Side-chain swaps in a nanobody against a heavy metal-binding domain protein

The starting design is a 113-residue nanobody with no reliably predicted position on its target, a heavy metal-binding domain-containing protein from a Gemmatimonadota bacterium. All structures and binding outcomes here are computed, and none is measured.

Target sequence, possibly one domain of the protein: MATGKTYEPWKGTIKIFREIPKGIKYEELGWVSGKMGGMVADWGAILKAMQKEAKKRGANAIILINKETSTQLFLDSSYEEKSLMAIAIRILE

Starting nanobody: QVQLQESGGGLVQPGGSLRLSCAASGTIIRRHIMGWYRQAPGKERELVASILSSGSTYYAESVEGRFTISRDNVKNTLYLQMNSLKPEDTAMYYCRDYYYGSWGQGTQVTVSS

This is the structural model for those sequences.
């Protein structure tokens, strides 16, 4: 098993990108995702949970790569489910 | 200038296979995060598969187990191997380089009996 650098949990503000800024040194820390369904499903809440998980791994930024809304069926009713997928990274310097 | 050129699309019967290629020029994609997206008529562009510089991969649930993303660093080319194709996979397929935010022009995949 390959080993890489590990980082202490990040305590600062986490940056959110849709693409990696040019000229930045960084390390990939892995995938992070979130889902929320029901009447009050909220993109902000999903994103906040993902940021918290990314910080635990030492990430100080995430790159959003997927945003989906799907219709789920439950007891002959339908409801909306929101999901996000991102890459957790540690920007160096 | 970064340019991404997709190829390998076409018409195929259900259950068939295709391999898409995305040749990159103007940059070396070896350490880039890359992805494949698709867009069917009347739908939004959706993520199909992505690959980190480490080689770690992610797949949309609808293609998991059937599609494989890979990268050939010698040819500077990203691939999408698509097996067990279904009519639902019919779409224009696009390559993306997350480092530059670049998109290719797309290659059409049509799965029809």
């Amino acid at each position: 098993m390959a080993t890489g650098k590990t980082y202490e949990p990040w305590k600062g503000t986490i940056k959110i990108f849709r693409e990696i800024p040019k000229g930045i040194k960084y390390e990939e820390l892995g995938w992070v995702s979130g889902k929320m369904g029901g009447m009050v499903a909220d993109w902000g809440a999903i994103l906040k949970a993902m940021q918290k998980e990314a910080k635990k791994r030492g990430a100080n930024a995430i790159i959003l790569i997927n945003k989906e809304t799907s219709t789920q069926l439950f007891l002959d009713s339908s409801y909306e489910e929101k999901s996000l997928m991102a890459i957790a990274i540690r920007i160096l310097e | 200038q970064v340019q991404l050129q997709e190829s390998g699309g076409g018409l195929v019967q259900p259950g068939g296979s295709l391999r898409l290629s995305c040749a990159a020029s103007g940059t070396i994609i070896r350490r880039h995060i890359m992805g494949w997206y698709r867009q069917a008529p009347g739908k939004e562009r959706e993520l199909v598969a992505s690959i980190l510089s480490s080689g770690s991969t992610y797949y949309a649930e609808s293609v998991e187990g059937r599609f494989t993303i890979s990268r050939d660093n010698v040819k500077n080319t990203l691939y999408l191997q698509m097996n067990s194709l279904k009519p639902e996979d019919t779409a224009m397929y696009y390559c993306r380089d997350y480092y530059y935010g670049s998109w290719g022009q797309g290659t059409q995949v049509t799965v029809s009996s």

Residues are numbered sequentially along each chain, without an antibody numbering scheme. Each design is made from, and compared with, the best one so far, called the parent sequence.

1. The sequence containing R96->E, in CDR3, is predicted to bind the target more loosely. The swap turns a positive side chain negative, but neither version has a dependable placement, so no contacts explain the loss. The starting design remains the parent sequence.

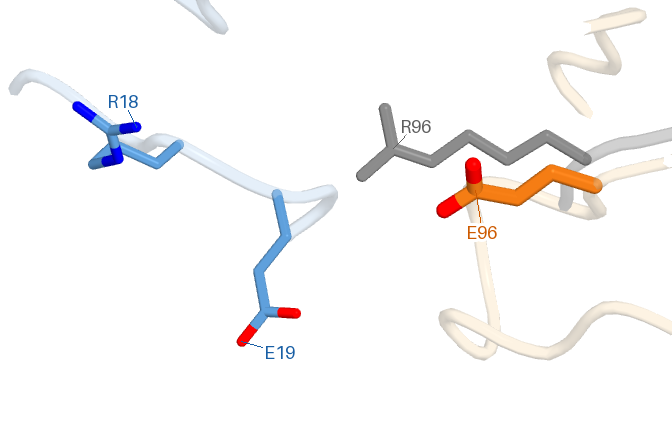
R96->E with target R18 and E19, showing the old side chain in gray, the new one in orange and target residues in blue. Each close-up shows one of several predicted models, with close polar atoms joined by dashes; a bond that most other predictions lack is treated as absent in the text.

2. Our model suggests that S53->R in CDR2, together with Y100->K in CDR3, enhances recognition of the target. The nanobody now takes a defined position. Its R53 lies against Y26 and E28 on a target strand, forming a salt bridge and a backbone hydrogen bond with E28, while its K100 makes no lasting contact. Arginine plausibly suits this aromatic and acidic patch, although neither swap is tested alone. Both are carried forward.

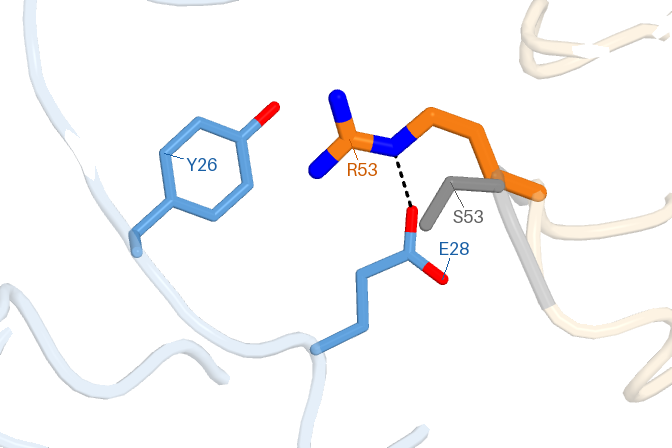
S53->R with target Y26 and E28.

3. Variant I33->A, in CDR1, is predicted to be affinity-enhancing. The isoleucine rests on target I20 and I87, whereas the alanine only grazes E28 and I87, and the nanobody shifts. Binder S56 gains a hydrogen bond to target W31, binder Y98 settles on target I87, and binder Y99 pairs its backbone with that of target I20. In exchange, framework Y37 loses a hydrogen bond to target N66, and framework L47 loses contacts with target E68 and M85. The smaller side chain may make room for a better overall fit. A33 is kept.

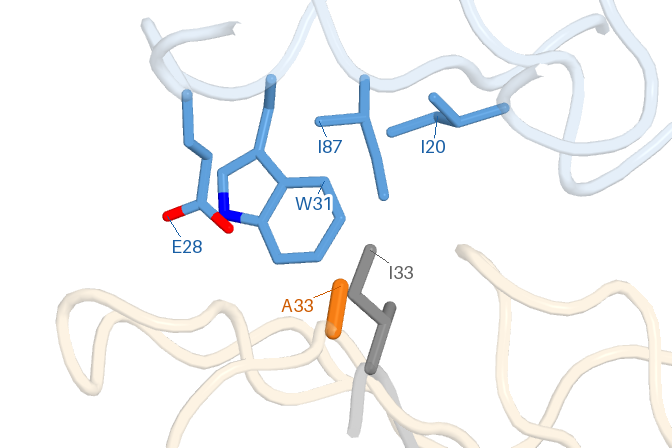
I33->A with target I20, E28, W31 and I87.

4. The Y98->S change in CDR3 seems to hurt predicted binding. The tyrosine covers target I65 and I87, while the serine only brushes E19 and I20. New hydrogen bonds from binder L47, R53 and G101 apparently cannot replace a large ring on this hydrophobic surface. The parent sequence keeps Y98.

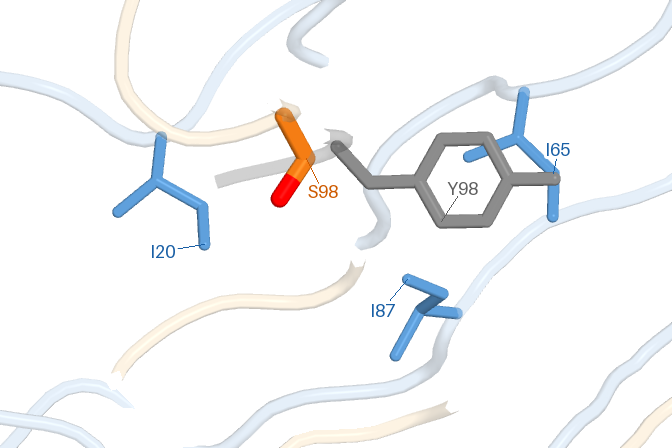
Y98->S with target I20, I65 and I87.

5. The sequence containing S54->T, in CDR2, is expected to bind more loosely. Both residues make a backbone hydrogen bond to target E28, but the variant loses the backbone pairing between binder Y99 and target I20. The added methyl group may nudge the nanobody enough to disturb CDR3. S54 stays.

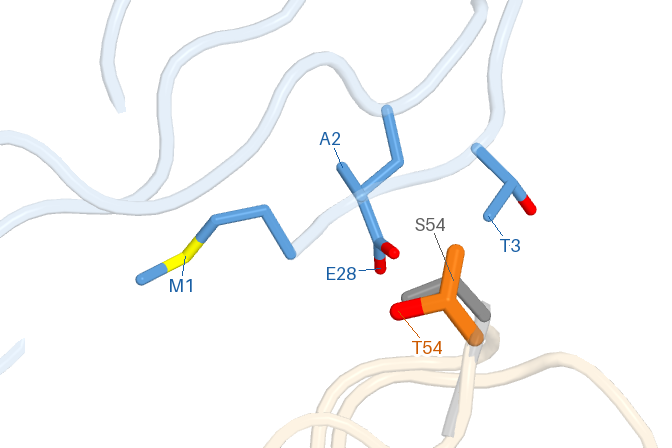
S54->T with target M1, A2, T3 and E28.

6. Our model suggests that L52->K, in CDR2, greatly hinders recognition. The leucine sits against target E28, G30, W31 and I87, and with lysine the nanobody can no longer be placed reliably. Burying a charge in this largely nonpolar site is probably costly, even with E28 nearby. The swap is dropped.

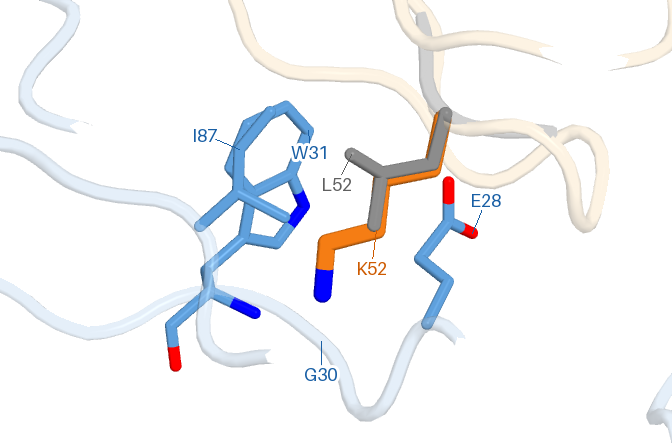
L52->K laid onto the parent's pose, with target E28, G30, W31 and I87.

7. Variant S54->F is computed to be affinity-lowering. The serine's backbone hydrogen bond to target E28 gives way to a glancing contact, and binder S56 loses its bond to target W31. Backbone pairing with target I20 also passes from binder Y99 to Y98, suggesting that the bulky ring unsettles both loops. The parent sequence is unchanged.

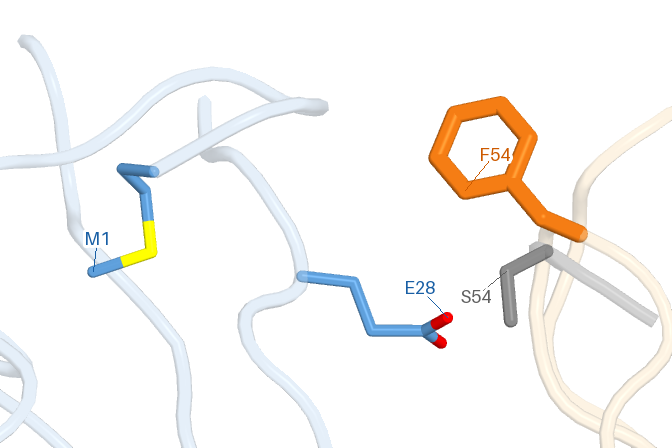
S54->F with target M1 and E28.

8. The combined L52->Y and K100->F change seems to hurt modelled binding. Binder Y52 retains target W31 and I87 and reaches I65, but gives up the leucine's contacts with E28 and G30. Binder F100 leans on target K22, where the lysine only skimmed E19. Binder S50 and S56 lose their interactions with target W31, and S54 loses its bond to target E28. A ring at position 52 may pry CDR2 away, though the two effects cannot be separated. Neither swap is kept.

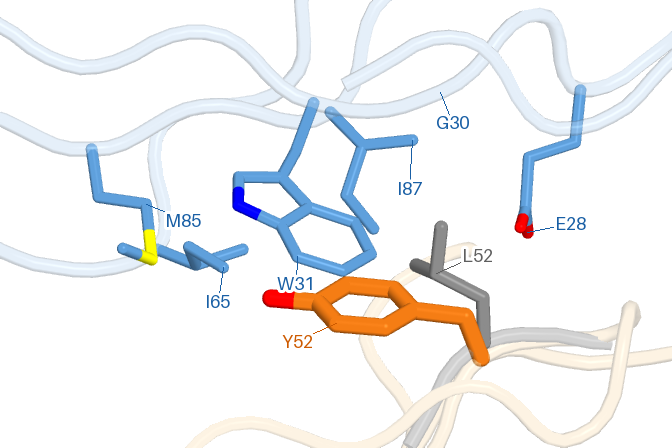
L52->Y with target E28, G30, W31, I65, M85 and I87.

9. The sequence containing S50->D and L52->F, both in CDR2, is predicted to bind far more loosely. In the parent sequence, S50 and L52 both lie against target W31, whereas the variant has no dependable placement. A charge beside the tryptophan, a rigid ring in the leucine's site, or both could be responsible. Both swaps are discarded.

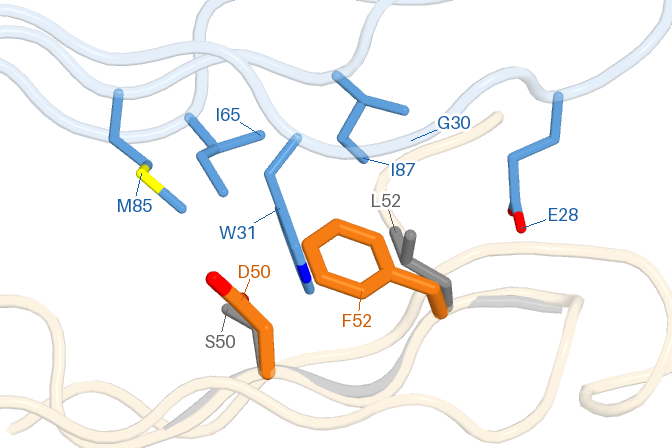
S50->D and L52->F laid onto the parent's pose, with target E28, G30, W31, I65, M85 and I87.

10. Our model suggests that Y58->K, in CDR2, greatly enhances recognition. Tyrosine and lysine both rest against target W31 and M85, so the contacts do not explain the gain. In general, lysine can lay its flexible carbon chain along a tryptophan and bring its charge near the ring, which might apply here. K58 joins the parent sequence.

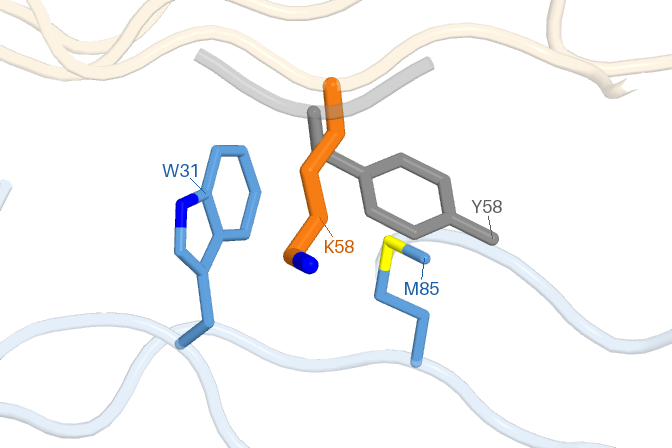
Y58->K with target W31 and M85.

11. The variant with S56->R in CDR2 and Y99->V in CDR3 is predicted to be strongly affinity-lowering. Binder R56 lies against target A2 and W31 but lacks the serine's hydrogen bond to W31. Binder Y99 fits against target I20, Y26, I63 and I87 and hydrogen-bonds to E28 and the I20 backbone, whereas valine scarcely reaches I20 and Y26. Added contacts from binder L47 and R53 do not compensate. The lost tyrosine contacts are a plausible cause, but either swap may contribute, and neither is retained.

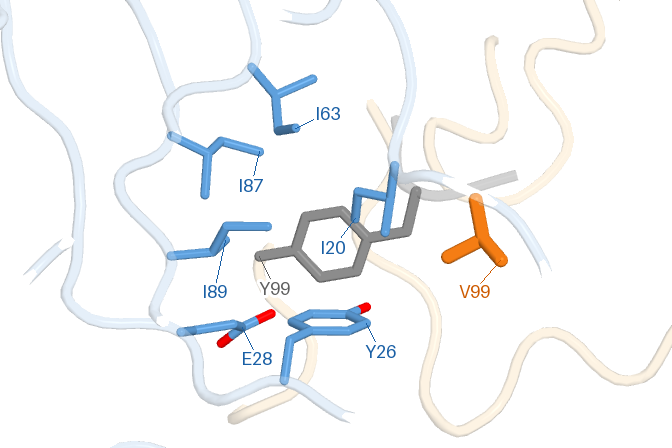
Y99->V with target I20, Y26, E28, I63, I87 and I89.

12. The combined I28->T and K100->D change seems to do little to predicted binding. Binder position 28, in CDR1, has no persistent target contact with either residue. At position 100, a faint contact with target E19 is replaced by a salt bridge to target K22. That bridge may be too exposed to water to add much, or the other swap may offset it. The parent sequence stands.

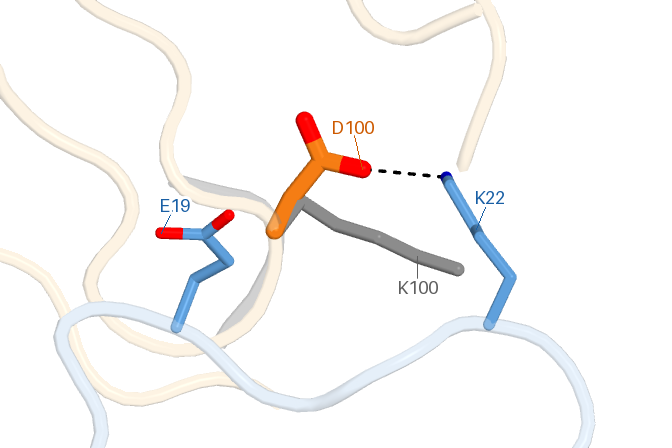
K100->D with target E19 and K22.

13. The sequence containing K100->H is expected to bind more loosely. Lysine and histidine each make only marginal contact with target E19, which leaves the difference unexplained. K100 stays.

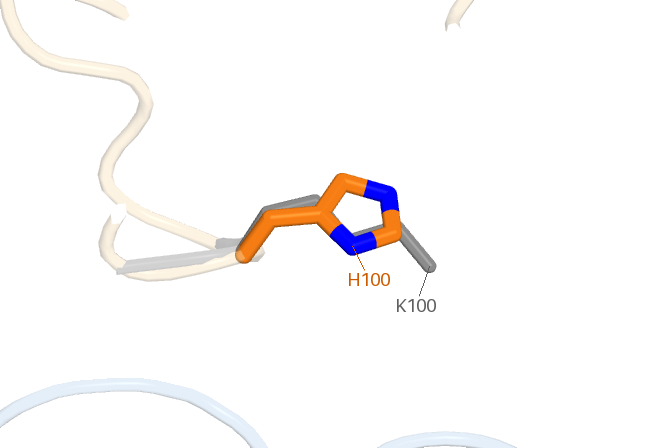
K100->H, with no target residue close enough to be drawn.

14. Our model suggests that S56->A hinders recognition. The serine hydrogen-bonds to target W31, while alanine, lacking the hydroxyl, only grazes it. Loss of this bond is the likely cost, and the swap is dropped.

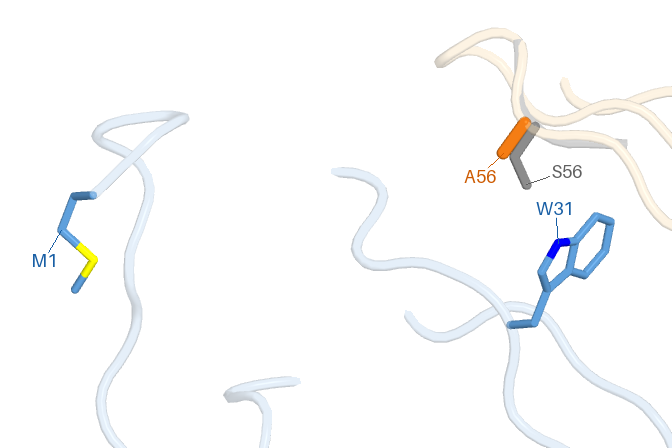
S56->A with target M1 and W31.

15. Variant S56->I is computed to be affinity-lowering. The isoleucine contacts target M1 and bonds to target W31 through its backbone, in place of the serine's side-chain bond. Together with the alanine result, this suggests that extra nonpolar contact does not substitute for the hydroxyl. S56 is retained.

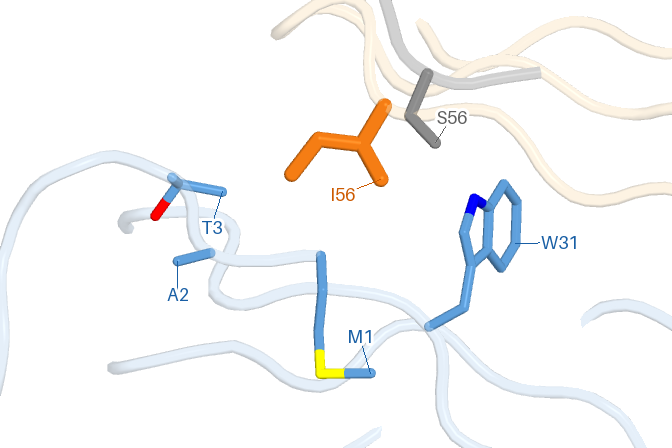
S56->I with target M1, A2, T3 and W31.

16. The L52->W change seems to hurt predicted binding severely. The leucine fits among target E28, G30, W31 and I87, but the tryptophan variant finds no reliable position. Its double ring is probably too large for the space over G30. The parent sequence keeps L52.

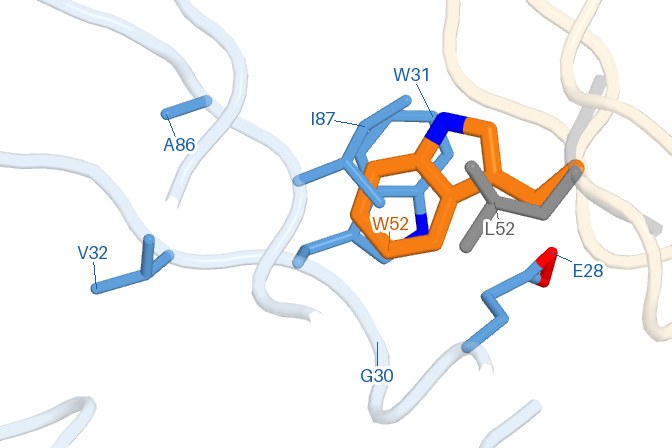
L52->W laid onto the parent's pose, with target E28, G30, W31, V32, A86 and I87.

The best design overall is design 10, which carries I33->A, S53->R, Y58->K and Y100->K. It has a confidently modelled interface and is predicted to bind far better than the starting design.

Final sequence: QVQLQESGGGLVQPGGSLRLSCAASGTIIRRHAMGWYRQAPGKERELVASILRSGSTKYAESVEGRFTISRDNVKNTLYLQMNSLKPEDTAMYYCRDYYKGSWGQGTQVTVSS

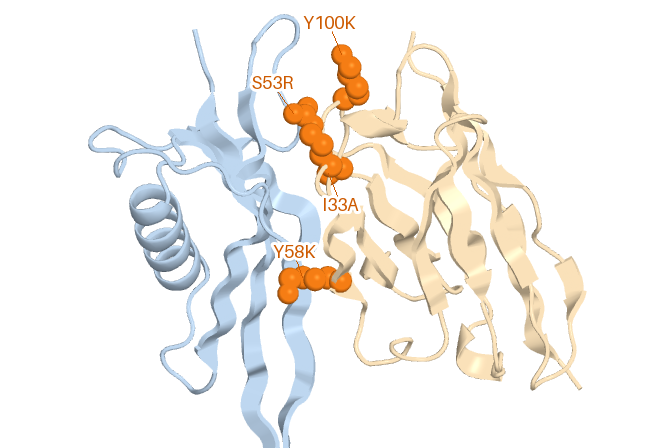
The final complex, with the target in pale blue, the binder in pale orange and side chains that differ from the start as orange spheres.

The predictions favor a binder that covers the target's strands around E28, W31, I65 and I87 and the loop at I20. In CDR2, they favor leucine at 52 over target G30, small serines at 54 and 56 for hydrogen bonds to target E28 and W31, and lysine over tyrosine at 58 beside target W31 and M85. Binder S50 also contacts target W31, and R53 engages target Y26 and E28, though without its earlier salt bridge. Neither of these two positions is tested alone.

In CDR3, the predictions favor large aromatic side chains on the target's isoleucines, shown directly for Y98 and suggested for Y99 by its contacts and a paired swap. In CDR1, alanine is preferred to isoleucine at 33. Binder R96 and Y37 add hydrogen bonds to the target backbone at R18 and I65, respectively, and binder L47 rests on target N66. The predictions disfavor a positive charge or an aromatic ring at 52, extra bulk at 54, loss of the hydroxyl at 56, and small replacements for the tyrosines at 98 and 99.